# Substitutions in a nanobody designed against a bacterial peroxiredoxin

The starting design was a nanobody (VHH) modelled against a bacterial thioredoxin-dependent peroxiredoxin, with all three complementarity-determining regions (CDRs) resting on a patch of helices, strands and loops.

Target sequence: MLQIGDQAPDFTLRTTTGATFRLAEQRGQRAIVLYFYPKDDTPGCTAEACSFRDQYEDFQDLGAEVIGVSSDSEASHQKFTQKHRLPFPLLADEGGKVRKLYEVPRSLLGILPGRVTFVIDKQGVIQYIFNSMQRATDHVSKAKEVLAGLAR

Starting nanobody: QVQLQESGGGLVQPGGSLRLSCAASGFDPRYPYMSWVRQAPGEGREWVSSINIGGGFTYYADSVKGRFTIARDNVKNTLYLLMDSLKSDDTAVYYCARTFNPELPADDDYWGQGTQVTVSS

The two are predicted to dock like this:
Amino acid sequence: MLQIGDQAPDFTLRTTTGATFRLAEQRGQRAIVLYFYPKDDTPGCTAEACSFRDQYEDFQDLGAEVIGVSSDSEASHQKFTQKHRLPFPLLADEGGKVRKLYEVPRSLLGILPGRVTFVIDKQGVIQYIFNSMQRATDHVSKAKEVLAGLAR
Amino acid sequence: QVQLQESGGGLVQPGGSLRLSCAASGFDPRYPYMSWVRQAPGEGREWVSSINIGGGFTYYADSVKGRFTIARDNVKNTLYLLMDSLKSDDTAVYYCARTFNPELPADDDYWGQGTQVTVSS
Repeated sequence: MLQIGDQAPDFTLRTTTGATFRLAEQRGQRAIVLYFYPKDDTPGCTAEACSFRDQYEDFQDLGAEVIGVSSDSEASHQKFTQKHRLPFPLLADEGGKVRKLYEVPRSLLGILPGRVTFVIDKQGVIQYIFNSMQRATDHVSKAKEVLAGLAR
Repeated sequence: QVQLQESGGGLVQPGGSLRLSCAASGFDPRYPYMSWVRQAPGEGREWVSSINIGGGFTYYADSVKGRFTIARDNVKNTLYLLMDSLKSDDTAVYYCARTFNPELPADDDYWGQGTQVTVSS
């Protein structure tokens, strides 16, 4: 079970444009707010993504990149990104393998993929885990609070 | 009011190097990236590389990773693309852009005029 203090499991996924993203390559360069969300272009997921967008400058100032993960396709991610002008990459976890690797629980009797945010520091260590389906925009404010504490 | 002007293109042999420059001016916080995007004759636009203005994070397309380096001079507000190990399929017009997304250029981003890079033996 992943806990605060664990090394974030490495993975490789394709970004919004099909470029390769590997988590281990980020070590030493930047902190990562890695957030798993159920599905593109649904009300809660849109609110969460737009809140990350509207506060994106704060994450940059704190030395962090925001990375969204869902099982939607690259094409779906491109439409979602363009529609809402998202300034951060979305990763295509088709088949849900990375979601399983991160032990992201399903919600609502196993019907929906869960909503979980991991704050991963510059050394690749998990510093925070926030699991909430209903409090979609709180993922943003809590991630920002944690990063502010780490900047020291 | 963002303005972008590219320079540094030219003719080079395979395996050669070039340095592209983009003089930038203007401010629009909705566009947090400076990007290089290229277009070969008869092809669509292909994103090449981006740098985040605030945090300095860099992004590279798989086709150029390890060969190209993006850099920014904050004092001069100038974007660079250092291109090494050039191949014939790098031949294109290279555009400097001010973009909202690190990898997905849009028509309503800010675009420069482009500079031609030709890799030919």

Residues are numbered sequentially along each chain, not by an antibody scheme. In CDR1, Tyr31 hydrogen-bonded to target Arg85, and Tyr33 lay against target Tyr56 and Pro87. CDR2 met target Arg30 and the stretch from Gln60 to Glu65, while framework Asp62 hydrogen-bonded to target Thr20. CDR3 covered target Thr15, Thr17 and several residues from Gln78 to Pro89.

Each variant was compared with the template, meaning the best design up to that point. All structures and outcomes here were predicted rather than measured, and real binding may differ.

## Asp108Trp

Asp108 in CDR3 formed a salt bridge with target Arg85. Set against the template, the variant with tryptophan here was predicted to underperform it.

Trp108 found no lasting partner, and binder Asn101 lost its packing against target Thr81. The likely cost was the charge pair, which a neutral ring could not replace. Asp108 was kept.

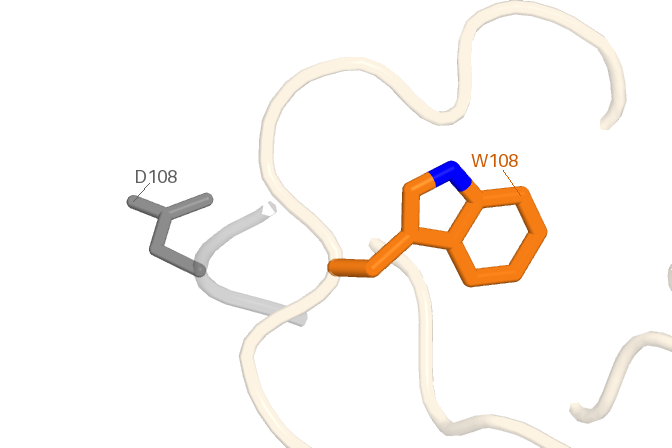
Asp108Trp, with the old binder laid onto the new pose, the old side chain gray and the new one orange; target residues, otherwise blue, are too distant to be drawn. These views use one predicted model apiece and draw its polar contacts as dashes; the text goes by what most predictions agree on, which may be fewer bonds.

## Thr58Leu

Thr58 in CDR2 only grazed target Arg30. With leucine in its place, the nanobody was predicted to bind much as the template did.

Leu58 stayed just as marginal, which probably explains the indifference. Elsewhere, binder Tyr33 and Phe57 gained contacts with target Gln60, while binder Pro102 lost its contact with target Pro89. The substitution was not retained.

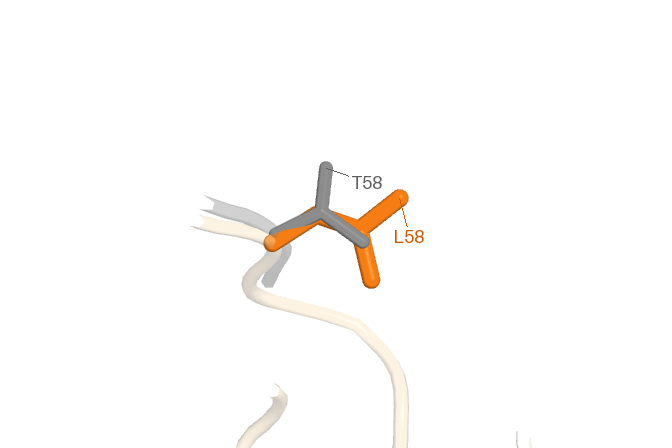
Thr58Leu, with no target residue near enough to be drawn.

## Asn52Leu

Asn52 in CDR2 lay against target Gln60 and hydrogen-bonded to it. In the modelled complex, the Asn52Leu variant bound about as favorably as the template.

Leucine, similar in size but nonpolar, kept the packing and gave up the hydrogen bond. That bond may have been worth little, as is common where water competes for the same groups. The template stayed as it was.

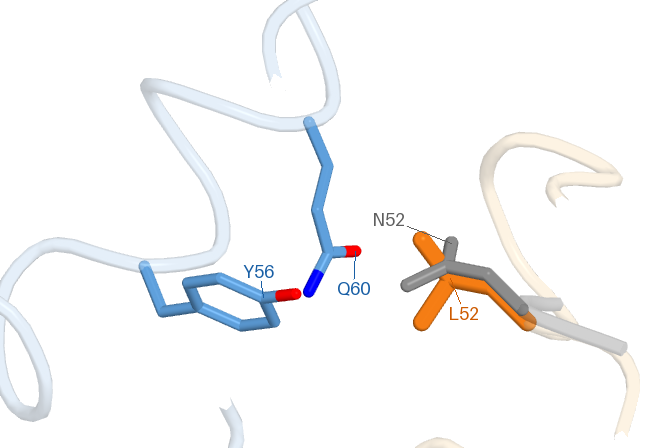
Asn52Leu beside target Tyr56 and Gln60.

## Phe57Trp

Phe57 in CDR2 rested on target Arg30, Gly63, Ala64 and Glu65. Following Phe57Trp, the complex was predicted to be more stable, and this variant became the template.

Tryptophan touched the same residues, and binder Pro32 now reached target Tyr56. Glycine and alanine leave the backbone accessible, while arginine and glutamate have nonpolar stems, so the broader ring plausibly covered this surface more fully.

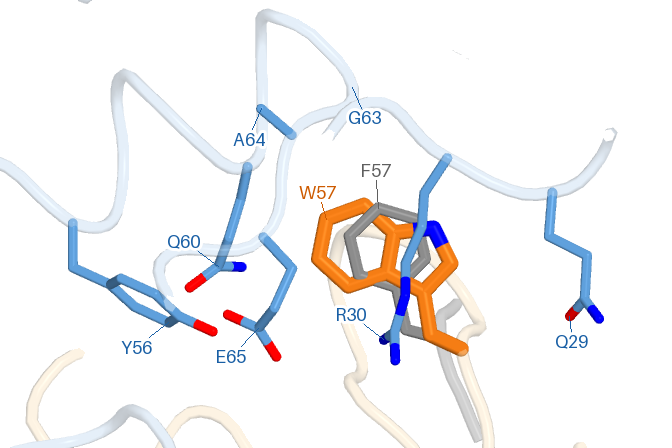
Phe57Trp among target residues including Arg30, Gly63, Ala64 and Glu65.

## Asn101Met

Asn101 in CDR3 hydrogen-bonded to the backbone of target Leu86. The methionine variant was predicted to fall far behind the template and was dropped.

It could not be placed reliably on the target, so its contacts were unknown. Methionine is longer than asparagine and lacks its amide, and it may have removed a bond that positioned CDR3.

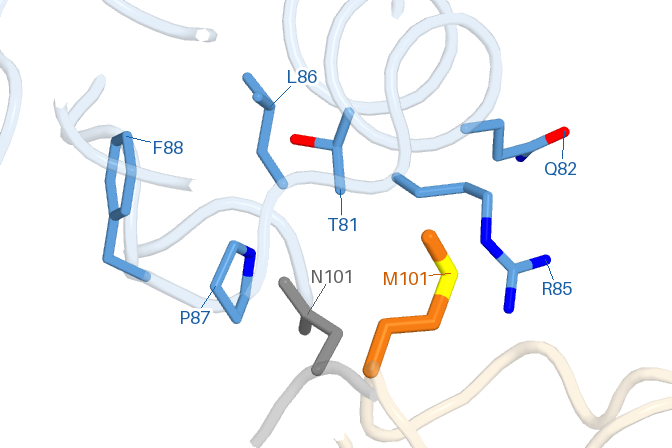
Asn101Met with target Thr81, Gln82 and Arg85 through Phe88.

## Trp57Met

The template's Trp57 covered target Arg30, Gly63, Ala64 and Glu65. With methionine there, the nanobody was expected to bind more loosely.

Met57 reached only target Arg30, and binder Glu103 lost its hydrogen bond to target Thr17. Hydrophobic character alone seemed insufficient, since a narrow, flexible chain could not span the patch as a ring did. Trp57 remained.

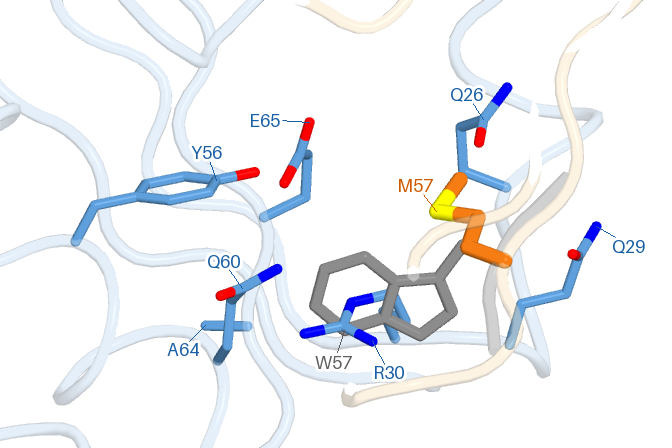
Trp57Met with target residues including Arg30, Ala64 and Glu65.

## Tyr33Pro

Tyr33 in CDR1 hydrogen-bonded to target Tyr56 and to the backbone of target Pro87, against which it also packed. In the computed comparison, the Tyr33Pro variant bound far less favorably than the template and was discarded.

No dependable arrangement of the complex emerged. Proline cannot donate a hydrogen bond and restricts the backbone, so it may have both removed contacts and distorted the loop.

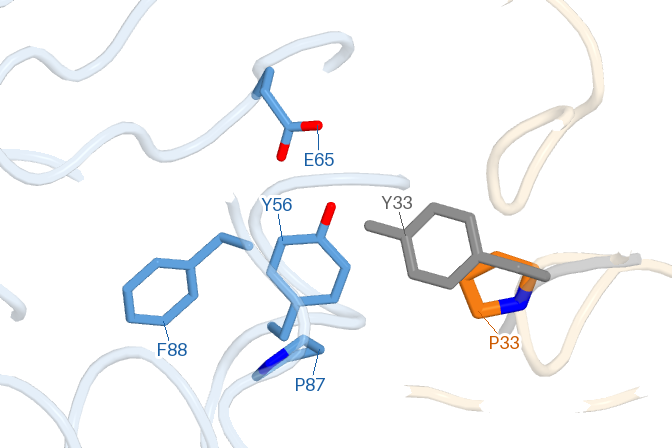
Tyr33Pro laid onto the earlier design's pose, with target Tyr56, Glu65, Pro87 and Phe88.

## Glu103Arg

Glu103 in CDR3 sat against target Thr15 and Thr17, hydrogen-bonding to both and to the backbone of Thr17. Following Glu103Arg, the complex was predicted to be much less stable, and glutamate was kept.

The variant's position on the target was uncertain. A carboxylate accepts hydrogen bonds from hydroxyls and backbone amides, whereas arginine is a longer, positively charged donor that probably could not fill the same role.

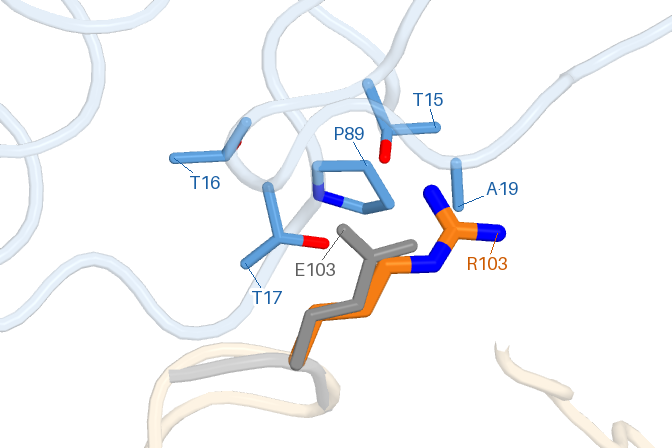
Glu103Arg laid onto the earlier design's pose, with target Thr15, Thr16, Thr17, Ala19 and Pro89.

## Gly54Arg

Gly54 in CDR2 made only glancing contact with target Gln60. The arginine variant was predicted to outperform the template and took its place, carrying Trp57 forward.

Arg54 lay along target Glu57 and Gln60 and formed a salt bridge with target Asp61. A long, positive side chain apparently suited this acidic helix, reaching residues that glycine could not.

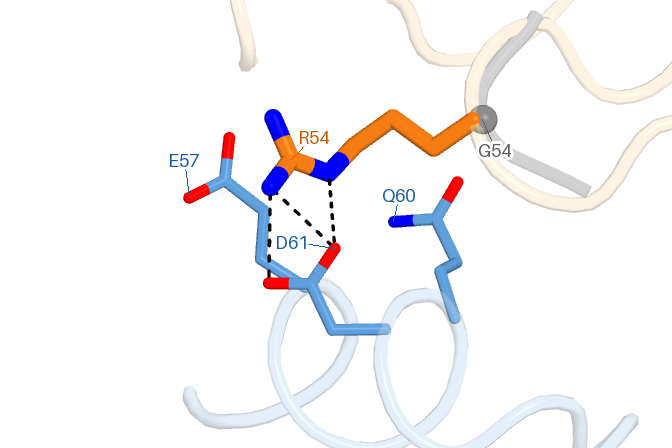
Gly54Arg beside target Glu57, Gln60 and Asp61.

## Trp57Ser

In this template, Trp57 contacted target Arg30, Gln60, Gly63, Ala64 and Glu65. With serine substituted, predicted binding was much looser, and the variant was set aside.

Ser57 offered only a hydrogen bond to target Arg30. Binder Arg54 gained packing against target Asp61, but binder Pro32 left target Tyr56 and binder Asn52 lost its bond to target Gln60. A small polar contact seemed a poor exchange for the ring's broad coverage.

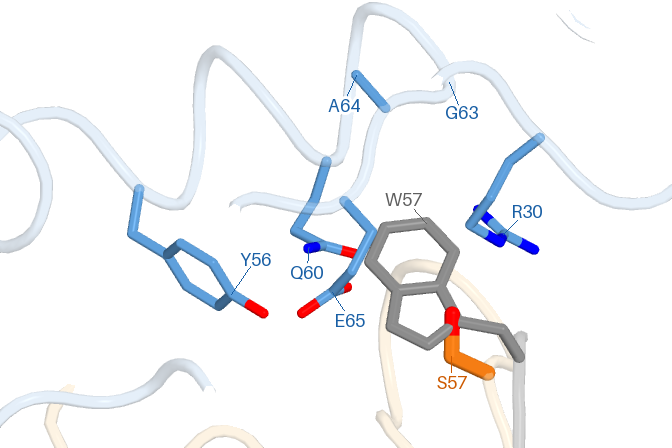
Trp57Ser with target Arg30, Tyr56, Gln60 and Gly63 through Glu65.

## Gly55Tyr

Gly55 in CDR2 just brushed target Gln60. In the modelled complex, the Gly55Tyr variant bound less favorably than the template, so glycine stayed.

Tyr55 packed against target Gln60 and Asp61 and hydrogen-bonded to their backbone. However, binder Asn52 and Arg54 stopped packing against that glutamine, and binder Pro32 lost target Tyr56. The ring seemingly gained its contacts at its neighbors' expense.

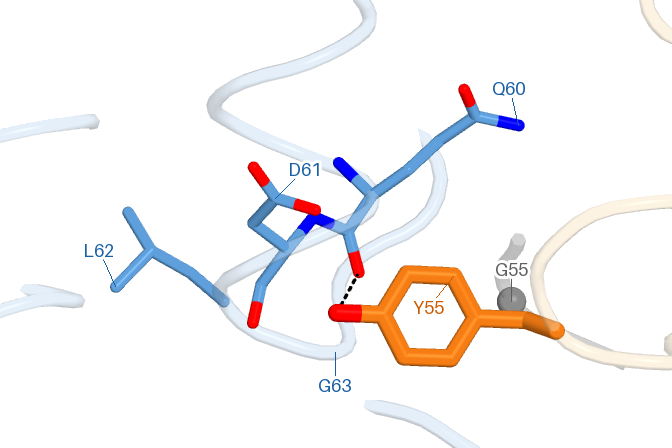
Gly55Tyr beside target Gln60, Asp61, Leu62 and Gly63.

## Pro102Phe

Pro102 in CDR3 leaned on target Phe88 and Pro89. Following Pro102Phe, the predicted stability of the complex was about the same, and the template was unchanged.

Phe102 kept both partners and added target Thr15. Binder Tyr33, Tyr59 and Glu103 gained contacts, while binder Trp57, Asp62 and Glu103 each lost some packing. The site appeared to accept a larger nonpolar group, with gains and losses roughly cancelling.

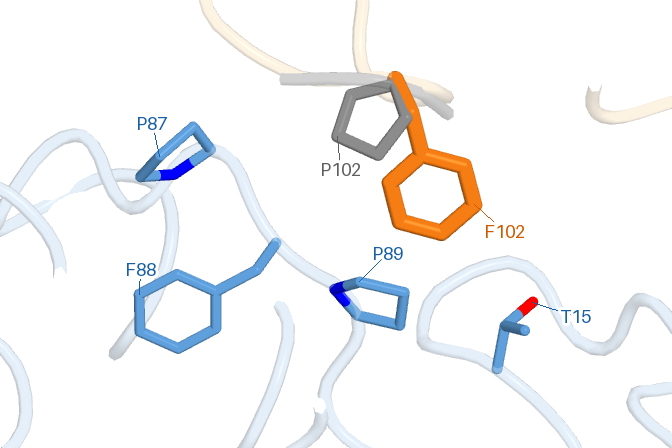
Pro102Phe with target Thr15, Pro87, Phe88 and Pro89.

## Trp57Asp

Aspartate next replaced binder Trp57, whose ring spanned target Arg30, Gln60 and Gly63 through Glu65. This variant was predicted to underperform the template by a wide margin and was not kept.

Asp57 packed against target Arg30 and formed a salt bridge with it, but also sat near the like charge of target Glu65. Binder Pro32 and Asn52 lost packing too. As with methionine and serine, lost coverage was the likely cause, here perhaps compounded by repulsion.

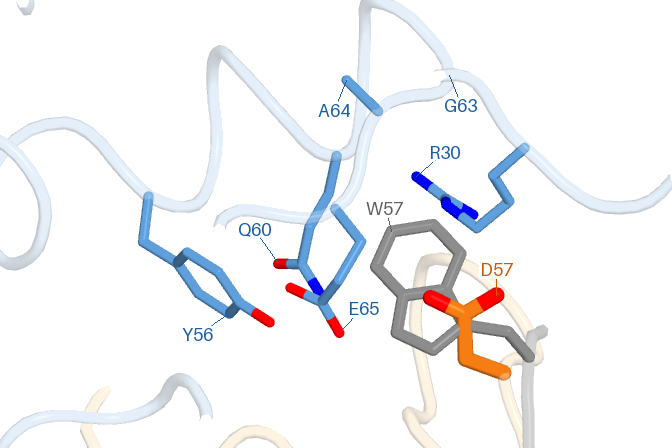
Trp57Asp among target residues including Arg30, Gln60 and Glu65.

## Gly55Leu

Binder Gly55, at the edge of contact with target Gln60, was changed to leucine. The resulting nanobody was predicted to hold the target more loosely and was dropped.

Leu55 rested on target Gln60, but binder Asn52 lost both its packing and its hydrogen bond there, and binder Pro32 again left target Tyr56. Together with the tyrosine variant, this suggested that bulk crowded CDR2 or that the loop depended on glycine's backbone freedom.

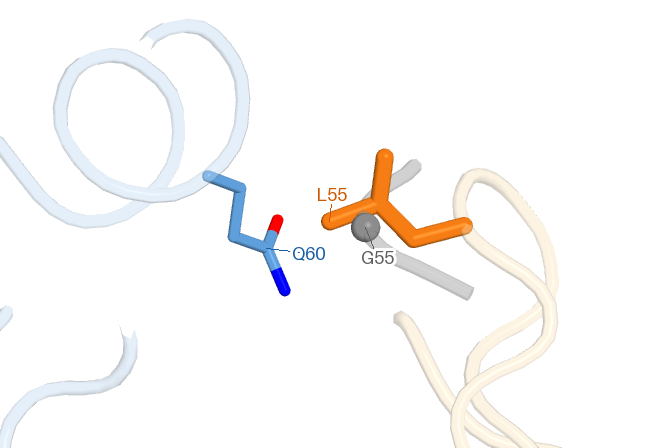
Gly55Leu beside target Gln60.

## Glu103Arg on the Arg54 template

Binder Glu103, still packed and hydrogen-bonded against target Thr15 and Thr17, was again replaced by arginine. In the model, this variant bound far less favorably than the template, which was retained.

Arg103 merely skimmed target Thr17 and Pro89. Framework Asp62 of the binder also lost contacts with target Arg14, Ala19 and Thr20. Both arginine variants pointed to the glutamate as an anchor for this side of the interface.

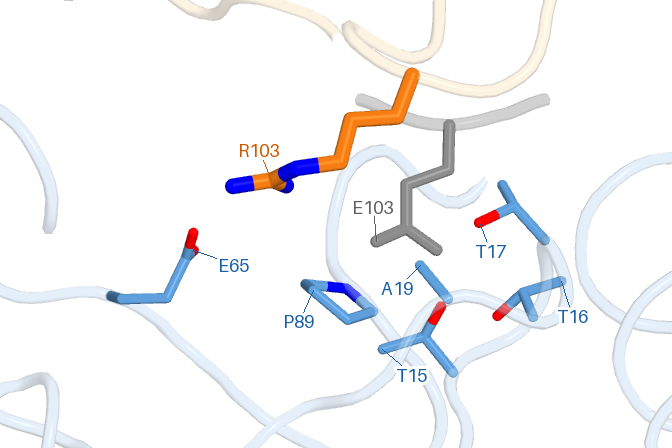
Glu103Arg with target residues including Thr15, Thr17, Ala19 and Pro89.

## Leu104Phe

Leu104 in CDR3 nestled among target Thr17, Gln78, Thr81 and Gln82. Following Leu104Phe, the complex was computed to be less stable, so leucine was kept.

Phe104 still touched target Thr17 and Gln82 but no longer Gln78 or Thr81. A rigid, flat ring probably fitted the space between loop and helix less well than a branched aliphatic chain.

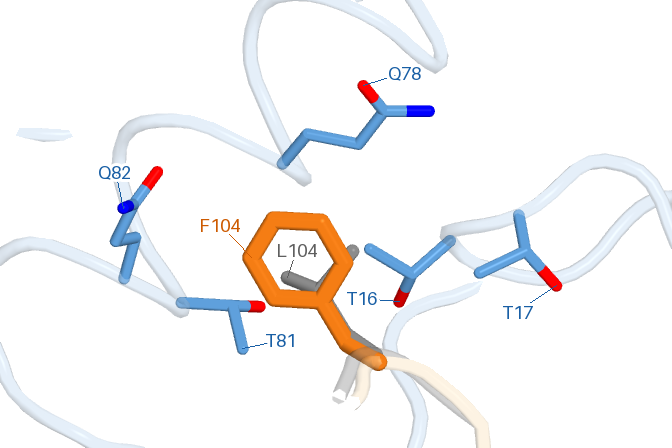
Leu104Phe with target Thr16, Thr17, Gln78, Thr81 and Gln82.

## Arg54Lys

Binder Arg54 ran along target Glu57 and Gln60 and paired with target Asp61. The lysine variant was predicted to roughly match the template, and arginine stayed.

Lys54 preserved the packing and formed salt bridges with both target Glu57 and Asp61. Binder Lys65 traded a backbone hydrogen bond at target Thr20 for a salt bridge with target Glu25. Reach and positive charge seemed to matter more at position 54 than which side chain supplied them.

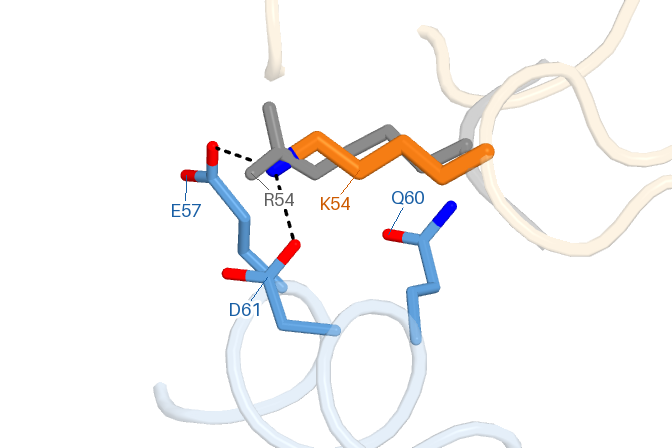
Arg54Lys beside target Glu57, Gln60 and Asp61.

## Tyr33His

Binder Tyr33 hydrogen-bonded to target Tyr56 and both touched target Pro87 and bonded to its backbone. With histidine here, the nanobody was predicted to bind more tightly, and it became the template.

His33 kept the backbone bond, which proline could not have donated, and packed against target Tyr56 instead of hydrogen-bonding to it. Binder Lys65 gained a salt bridge with target Glu25, although that had accompanied Arg54Lys without a clear benefit. The smaller ring may have fitted better, but the contacts did not settle the reason.

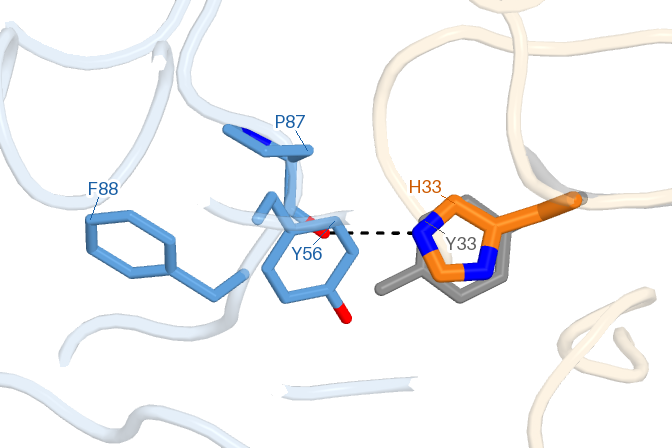
Tyr33His with target Tyr56, Pro87 and Phe88.

## Tyr33His/Gly54Arg/Phe57Trp

The best design overall combined the three retained substitutions. It was predicted to bind far better than the starting nanobody, and its interface was modelled with confidence.

Final nanobody: QVQLQESGGGLVQPGGSLRLSCAASGFDPRYPHMSWVRQAPGEGREWVSSINIRGGWTYYADSVKGRFTIARDNVKNTLYLLMDSLKSDDTAVYYCARTFNPELPADDDYWGQGTQVTVSS

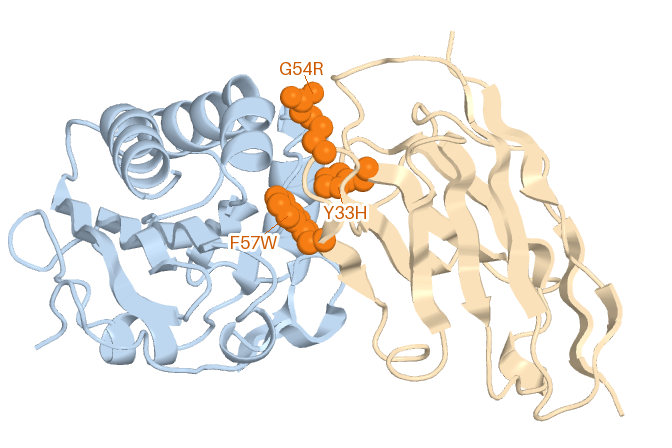
The whole final complex, with the target pale blue, the binder pale orange and the side chains that differ from the start as orange spheres.

## What the target wanted from a binder

In CDR2, the predictions favored a broad aromatic at position 57, preferably tryptophan, over target Arg30 and Gly63 through Glu65. They also favored arginine or lysine at 54, facing target Glu57 and Asp61. In CDR1, they favored a ring at 33 able to hydrogen-bond to the backbone of target Pro87, with histidine ahead of tyrosine.

In CDR3, they favored keeping Asn101 for the backbone of target Leu86, Glu103 for target Thr15 and Thr17, Leu104 beside target Gln78 and Thr81, and Asp108 for target Arg85, although only one alternative was tried at each. Binder positions 52, 58 and 102 tolerated the nonpolar replacements tested, without gain.

The predictions disfavored small or flexible side chains at binder position 57, proline at 33, charge reversal at 103, and bulk in place of Gly55. New contacts alone did not ensure better predicted binding, particularly when neighboring residues lost theirs.